Student: The target is a two-component response regulator from Bacillota: MHILLVEDDPKLGPLIRYKLSQEYHTVEWVADPELVMEYVQQTYYDLYILDWMMQKKSGLELCEEIRASNDQTPILMLTARDAIDDRVTGLNRGADDYLIKPFAFEELFARIHALTRRIPVSMHQEQTCEYAGITLDRLTHEVYREGQLLTLTKKEFQLLDFFLRHTEKVLTRDQIVNYVWGLDATITPNAVDAAIKLLRKKVDEGFSHKLIHNVRGVGYRLYVAGENESV

The starting minibinder is: EEEEELSDEERFELQEEIEEIFDKIFNLLFPANYQSYLTGKFQVDSESDEDYEEFFRLVQKYERTDNPNDLKKLLKLLKKLYKEVKKKQ

Co-folded model of the target and the binder:
Amino acid sequence: MHILLVEDDPKLGPLIRYKLSQEYHTVEWVADPELVMEYVQQTYYDLYILDWMMQKKSGLELCEEIRASNDQTPILMLTARDAIDDRVTGLNRGADDYLIKPFAFEELFARIHALTRRIPVSMHQEQTCEYAGITLDRLTHEVYREGQLLTLTKKEFQLLDFFLRHTEKVLTRDQIVNYVWGLDATITPNAVDAAIKLLRKKVDEGFSHKLIHNVRGVGYRLYVAGENESV
Amino acid sequence: EEEEELSDEERFELQEEIEEIFDKIFNLLFPANYQSYLTGKFQVDSESDEDYEEFFRLVQKYERTDNPNDLKKLLKLLKKLYKEVKKKQ
């Protein structure tokens, strides 16, 4: 998933980012809550993780700002507070769940997965995705095409997962960079082309139909081409 | 400063070796019996702070590069950090 983490603690932020990246997530860590809406406006995220108590702006204020923009992205609040009133206040203002510090990382992972299950039927499809003979499991990180296991790197998995979330849509090189490497990456558009080449070698080579297509001057698209689309 | 090409398999093996060393260093810095306490508080130890900062600096560098020469340089830095952290055990 693509996750925005808002945590002003300079030691906890990187720690959470590292642990989530090991679960094959792309994590944008923002220490300054005043910058969060700039991140939200530049790209999309699958989940927001907000620390409640921050010096410049509370996670509750951020939650209200996000919801005021009609953004319904799941929000997990991190809090040192375990008072019932504080939890109810957070949920009434648009948070979907909370996690009390200190926490085990296994509990963090479980709550992230529970948020993906809270919303009906479509949540089940987001854990395991099937498209055009591709099967991708977001929990095990196993990927198959036509029953054949594909051995993908972390970046290749994240890239394929991004395509599978946006099947049949053209993804620009900048969108791919932001989702797979993050907003602060020094990755060039040419690095995207190189990564796509490596992914296509595993996903498309040796199979009857190519699924990953170049859209000249724009980016790339994952789709099943018609018989008259041979270029 | 020549850029080296790696086969897909060589690149994958290099990335796996890097990630294994990250895990080894992480478990030395953040022992399993203290990880839940670390999410609420960082224990104050000035020597550990430098190792924590270096560890996460290298993690960020890894996440932002696909260049084979940078990956090889990163692996060398990680092996050095691992030895330094292990000596403090």

Tutor: Every structure and binding effect discussed here is computed, not measured.

Student: What does V59A/Q60Y do? Binder Val59 rests on target Tyr18, and Gln60 grazes target Arg17.

Tutor: It comes out ahead in the prediction and becomes the incumbent. Ala59 keeps its partner, while Tyr60 lies against target Arg17. The ring may add useful packing, though neither substitution is tested alone.

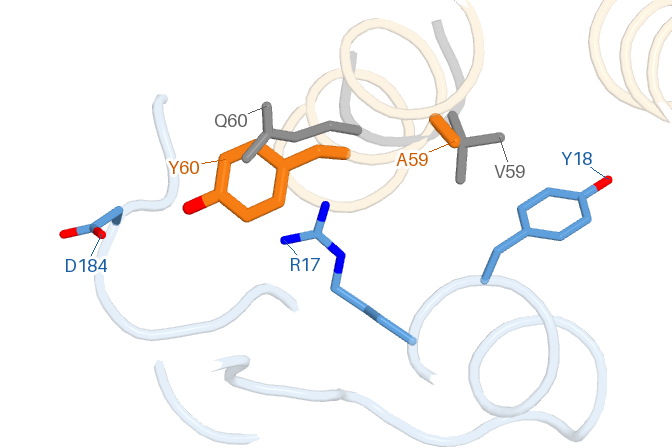
V59A/Q60Y near target Arg17, Tyr18 and Asp184, with old side chains gray, new ones orange and target residues blue. These views use one predicted model apiece and draw its polar contacts as dashes; a bond that most other predictions lack is treated as absent in the text.

Student: And L38K/F56Y? Leu38 has no stable partner, while Phe56 covers target Pro14, Leu15 and Tyr18.

Tutor: This variant falls far behind in the prediction. Lys38 reaches target Ala104, but Tyr56 loses target Tyr18. A hydroxyl may suit that largely nonpolar patch poorly.

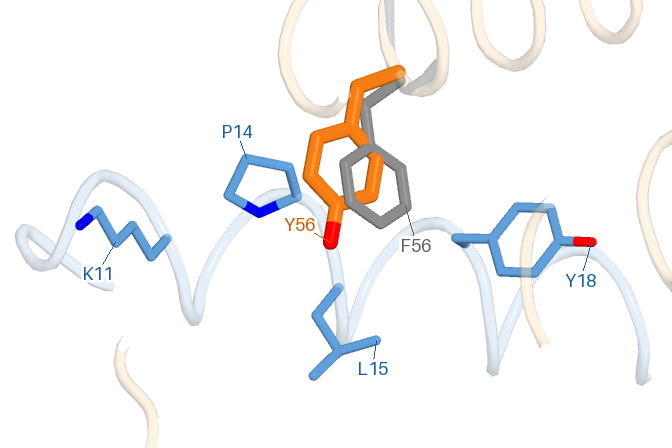
F56Y beside target Pro14, Leu15 and Tyr18.

Student: What about Q35M/F42W? Gln35 brushes target Phe103, and Phe42 leans on target Lys11.

Tutor: It is predicted to be harmless but no improvement, so the incumbent stays. Met35 meets target Phe105 and Trp42 keeps target Lys11; extra nonpolar surface here apparently adds little.

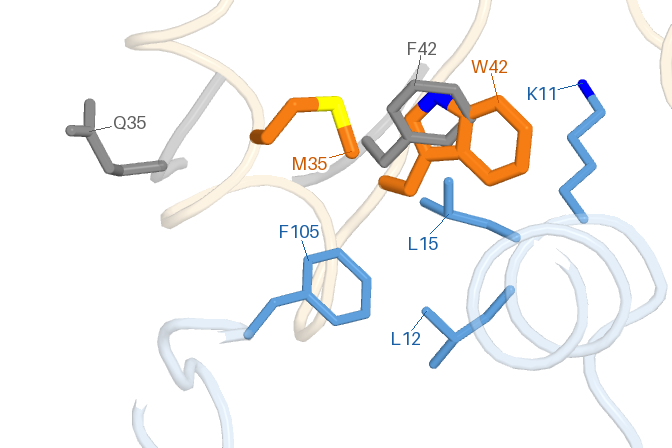
Q35M/F42W near target Lys11 and Phe105.

Student: F30G/E63P? Phe30 touches target Leu15, while Glu63 contacts target Ser21 and forms salt bridges with target Lys154 and Lys155.

Tutor: It underperforms badly in silico, with no reliable binding arrangement. Glycine removes a packing ring and proline may distort the third helix; either could be responsible.

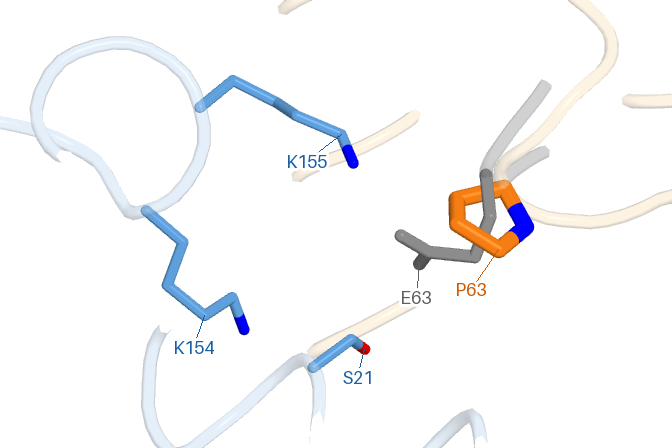
E63P with target Ser21, Lys154 and Lys155.

Student: How does L38I/F55V/F56V/D66W fare? Both phenylalanines touch target Tyr18, Leu38 lacks a steady partner, and Asp66 skims target Trp181 and Ile187.

Tutor: It comes out far behind in the prediction. Ile38 and Trp66 find little to hold, Val55 loses contact, and Val56 retains only target Pro14. Valines are probably too short to replace those rings.

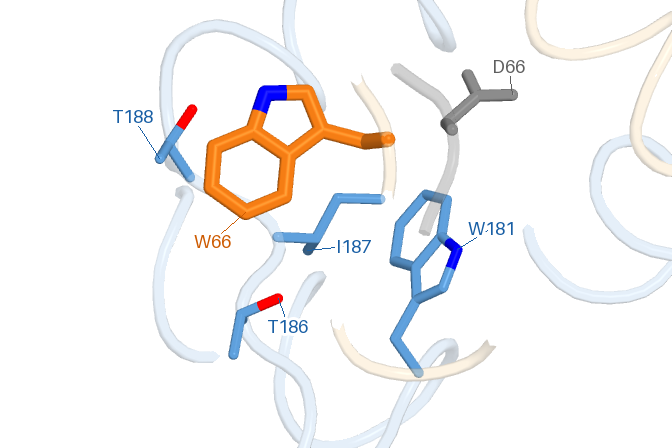
D66W near target Trp181 and Ile187.

Student: And Y60F/T65D? Tyr60 sits on target Arg17, and Thr65 grazes target Trp181, Thr186 and Ile187.

Tutor: The prediction is about level, leaving the incumbent in place. Phe60 contacts target Pro14, Arg17 and Tyr18, while Asp65 stays peripheral. The hydroxyl at position 60 seems dispensable.

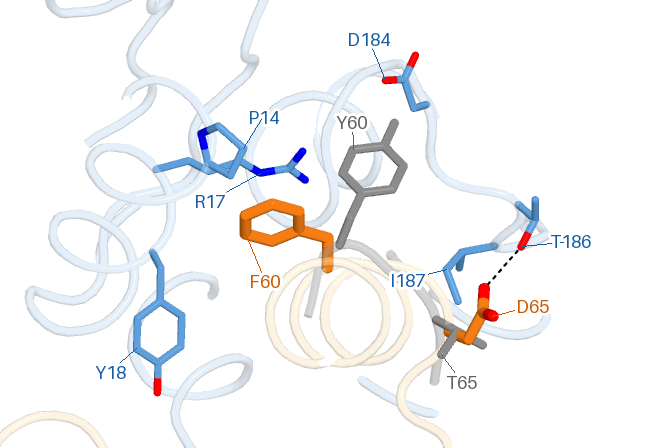
Y60F/T65D near target Pro14, Arg17, Tyr18, Thr186 and Ile187.

Student: What of F12Y/Q15I/E63Q/R64K? Phe12 and, faintly, Gln15 touch target Thr153. Glu63 pairs with target Lys154 and Lys155, while Arg64 engages target Val27, Glu28, Trp181 and Thr186.

Tutor: It outperforms the incumbent in silico, and all four substitutions carry forward. Tyr12 hydrogen-bonds to target Glu156 and adds packing against target Leu198 and Lys202. Gln63 bonds to the backbone of target Val27. Lys64 keeps the salt bridge to target Glu28 and bonds to target Leu183, Thr186 and Ile187. Ile15 has no lasting contact. Better-matched hydrogen bonds may explain the gain, but no single substitution can be credited.

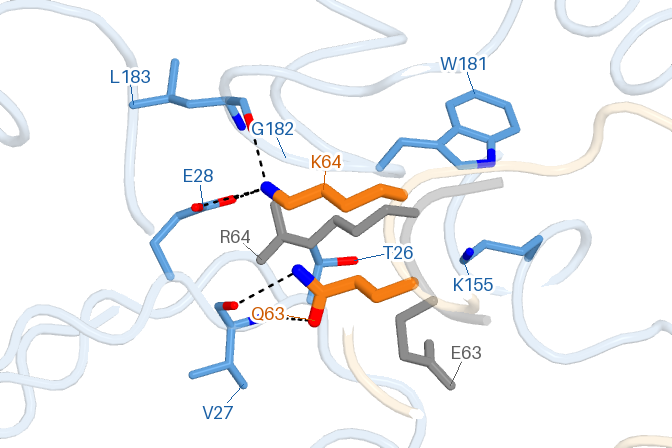
E63Q/R64K among target Val27, Glu28, Lys155 and Leu183.

Student: F22E/Q63D? Phe22 only brushes target Tyr18, while Gln63 contacts target Thr26, Val27 and Lys155.

Tutor: The pair is predicted to be very harmful. Glu22 remains marginal. Asp63 forms a salt bridge with target Lys155, but the binder shifts, losing those with target Glu28 and Lys201. One new charge pair may come at the expense of the wider network.

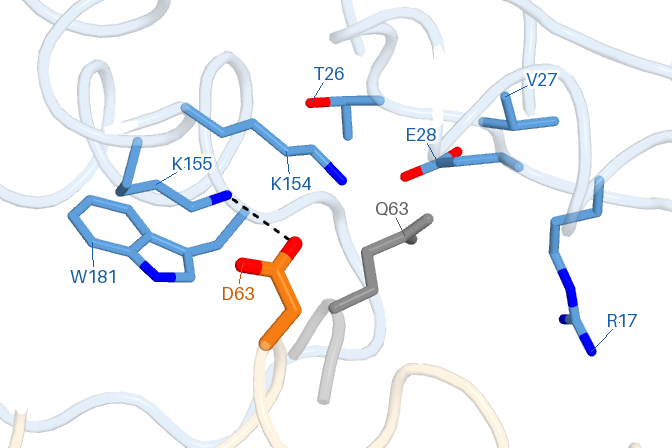
Q63D near target Thr26, Val27, Glu28 and Lys155.

Student: What happens with E19A/F42H/F55Y/Q63L? In order, the old residues contact target Lys154, Lys11, Tyr18 and Val27.

Tutor: It underperforms severely in silico. No trustworthy complex emerges, so contacts cannot settle why, although Ala19 cannot form a salt bridge and the Leu63 side chain cannot hydrogen-bond.

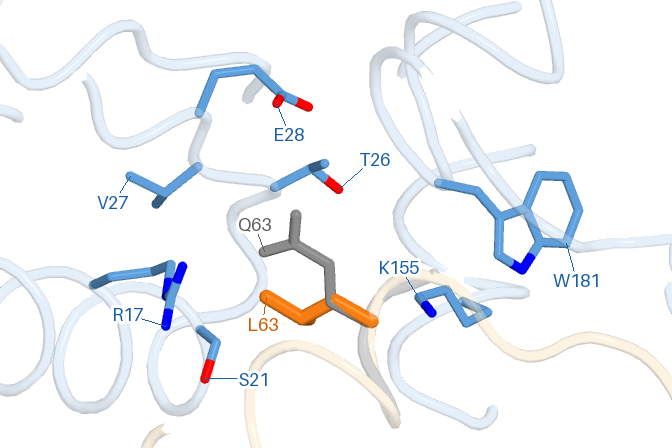
Q63L, laid onto the earlier design's pose, near target Thr26, Val27 and Lys155.

Student: And F56L/K80E? Phe56 spans target Pro14, Leu15 and Tyr18, while Lys80 has no regular target partner.

Tutor: This one comes out behind in the prediction. Leu56 holds only target Pro14 and Glu80 remains unengaged, so reduced packing is the likelier cause.

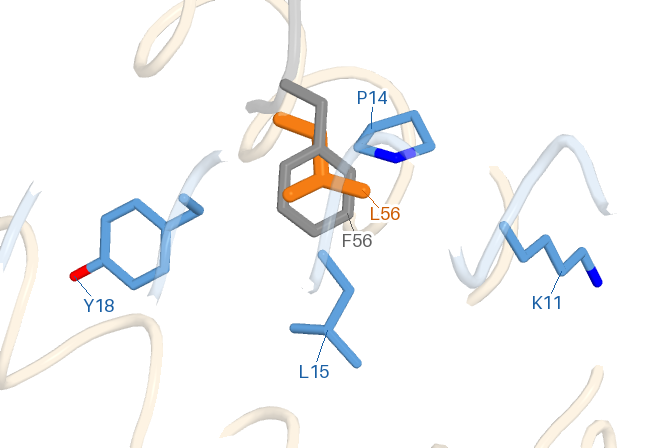
F56L beside target Lys11, Pro14, Leu15 and Tyr18.

Student: What about F56L/D66G? Besides the same Phe56, it replaces Asp66, which now hydrogen-bonds to target Trp181.

Tutor: It lands far behind in the prediction. Leu56 again keeps only target Pro14, Gly66 merely grazes target Thr186, and the binder shifts. Losing the loop's hydrogen bond may compound the packing loss.

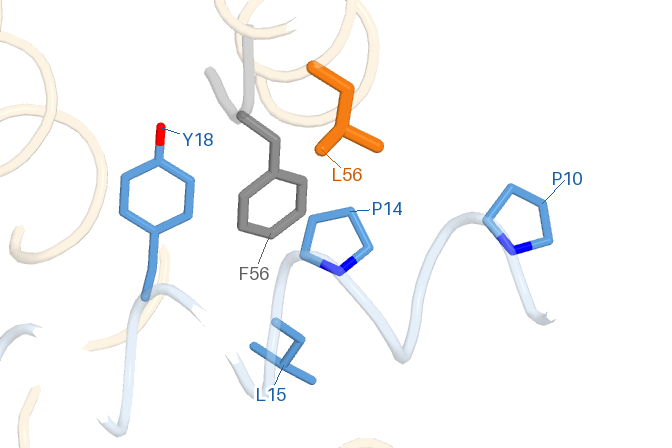
F56L with target Pro10, Pro14, Leu15 and Tyr18.

Student: R11Y/F56I/Y62R/N67L? Arg11 rests on target Leu198, Phe56 covers its usual patch, Tyr62 skims target Lys155, and Asn67 hydrogen-bonds to target Thr186 and Thr188.

Tutor: Together they are predicted to be highly harmful, and the binder's placement becomes uncertain. Losing the Phe56 ring or the Asn67 amide could each contribute.

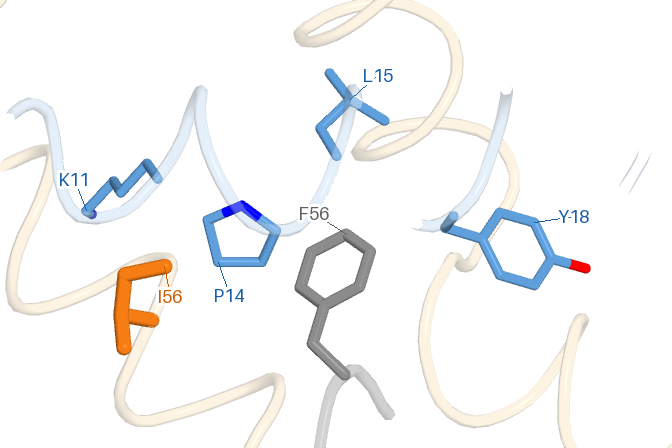
F56I, laid onto the earlier design's pose, near target Pro14, Leu15 and Tyr18.

Student: How about Y12W/F26L/F42M/K64E? Tyr12 bonds to target Glu156, and Phe26 covers target Leu15, Tyr18 and Lys19. Phe42 meets target Lys11, and Lys64 pairs with target Glu28.

Tutor: The variant underperforms in silico. Trp12 loses the hydrogen bond, Leu26 keeps only target Tyr18, and Met42 disengages. Glu64 bonds to target Thr186 but lacks the salt bridge. Thinner packing and the charge reversal may both matter.

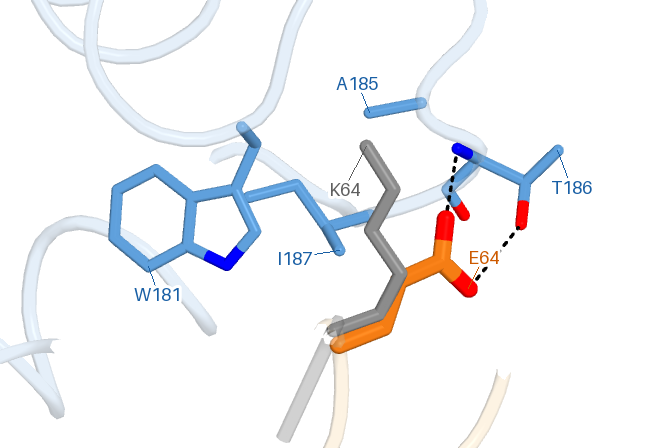
K64E, with the old binder laid onto the new pose, near target Ala185, Thr186 and Ile187.

Student: And V44I/D49E/Y60E/K64R? Val44 touches target Lys11, which also pairs with binder Asp49. Tyr60 lies on target Arg17, and Lys64 links target Glu28 with the loop around target Thr186.

Tutor: It comes out behind in the prediction. Ile44 keeps its contact and Glu60 gains a salt bridge to target Arg17, but Glu49 loses its own. Arg64 retains target Glu28 while giving up the loop hydrogen bonds and approaching the like-charged target Arg17. Those costs plausibly outweigh the new pair.

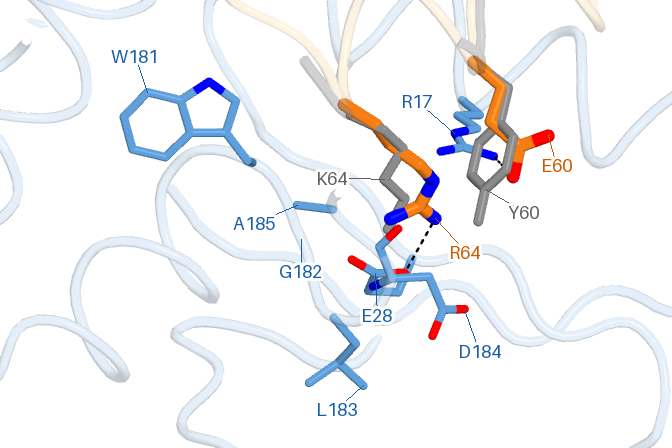
Y60E/K64R near target Arg17, Glu28 and Asp184.

Student: T39D/D66G? Thr39 nestles against target Leu12, Phe103 and Phe105, bonding to the Phe103 backbone, while Asp66 holds target Trp181.

Tutor: This is predicted to be strongly harmful. The binder moves, with Asp39 touching only target Pro102 and Gly66 brushing target Thr186. A carboxylate probably suits the nonpolar site poorly, but D66G also appears in an earlier variant that shifts, so it may share the blame.

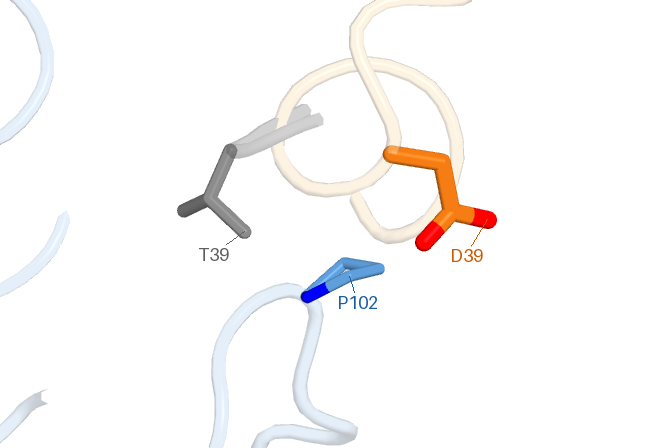
T39D, with the old binder laid onto the new pose, beside target Pro102.

Student: What does F22H/F26Y/S36A/T39S do? Phe22 grazes target Tyr18, and Ser36 target Pro102 and Phe103. Phe26 covers target Leu15, Tyr18 and Lys19, and Thr39 occupies that nonpolar site.

Tutor: It underperforms by a wide margin in silico. His22 stays marginal, Tyr26 loses target Leu15, and neither Ala36 nor Ser39 holds a contact. Threonine's methyl group and a plain ring at 26 may both support the packing.

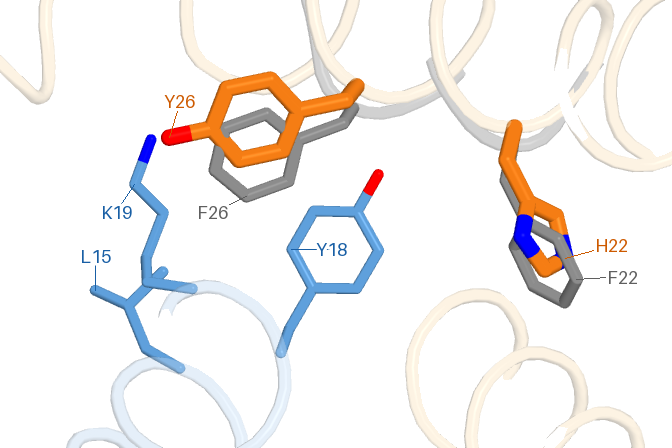
F22H/F26Y beside target Leu15, Tyr18 and Lys19.

Student: Which design is best overall?

Tutor: The incumbent carrying F12Y/Q15I/V59A/Q60Y/E63Q/R64K, which comes out far ahead of the start in the prediction and has a confidently modelled interface: EEEEELSDEERYELIEEIEEIFDKIFNLLFPANYQSYLTGKFQVDSESDEDYEEFFRLAYKYQKTDNPNDLKKLLKLLKKLYKEVKKKQ

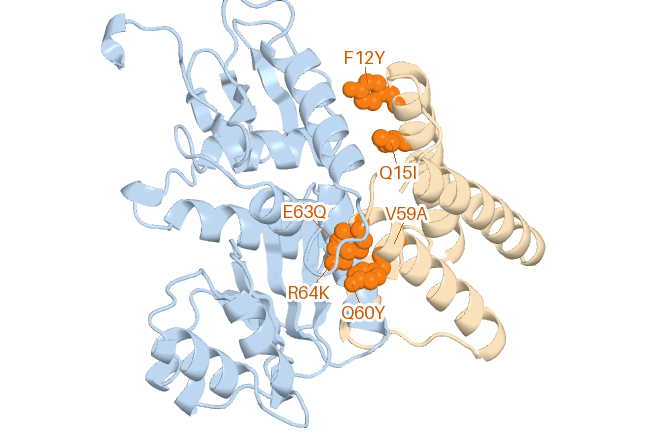
The whole final complex, with the target pale blue, the binder pale orange and side chains that differ from the start as orange spheres.

Student: So what does this target want from a binder?

Tutor: The predictions favor phenylalanines at binder positions 26, 55 and 56 against the target helix bearing Pro14, Leu15 and Tyr18, and threonine at 39 beside target Phe103 and Phe105. Either tyrosine or phenylalanine at 60 serves against target Arg17.

Around that packing, they favor specific polar partners: Tyr12 for target Glu156, Gln63 for the target Val27 backbone, Lys64 for target Glu28, Asp49 for target Lys11, and Asp66 and Asn67 for the target stretch from Trp181 to Thr188.

They disfavor shrinking or hydroxylating the central rings, acids at 39 or 64, aspartate or proline at 63, and glycine at 30 or 66. Since every variant combines substitutions, each of these preferences remains an inference.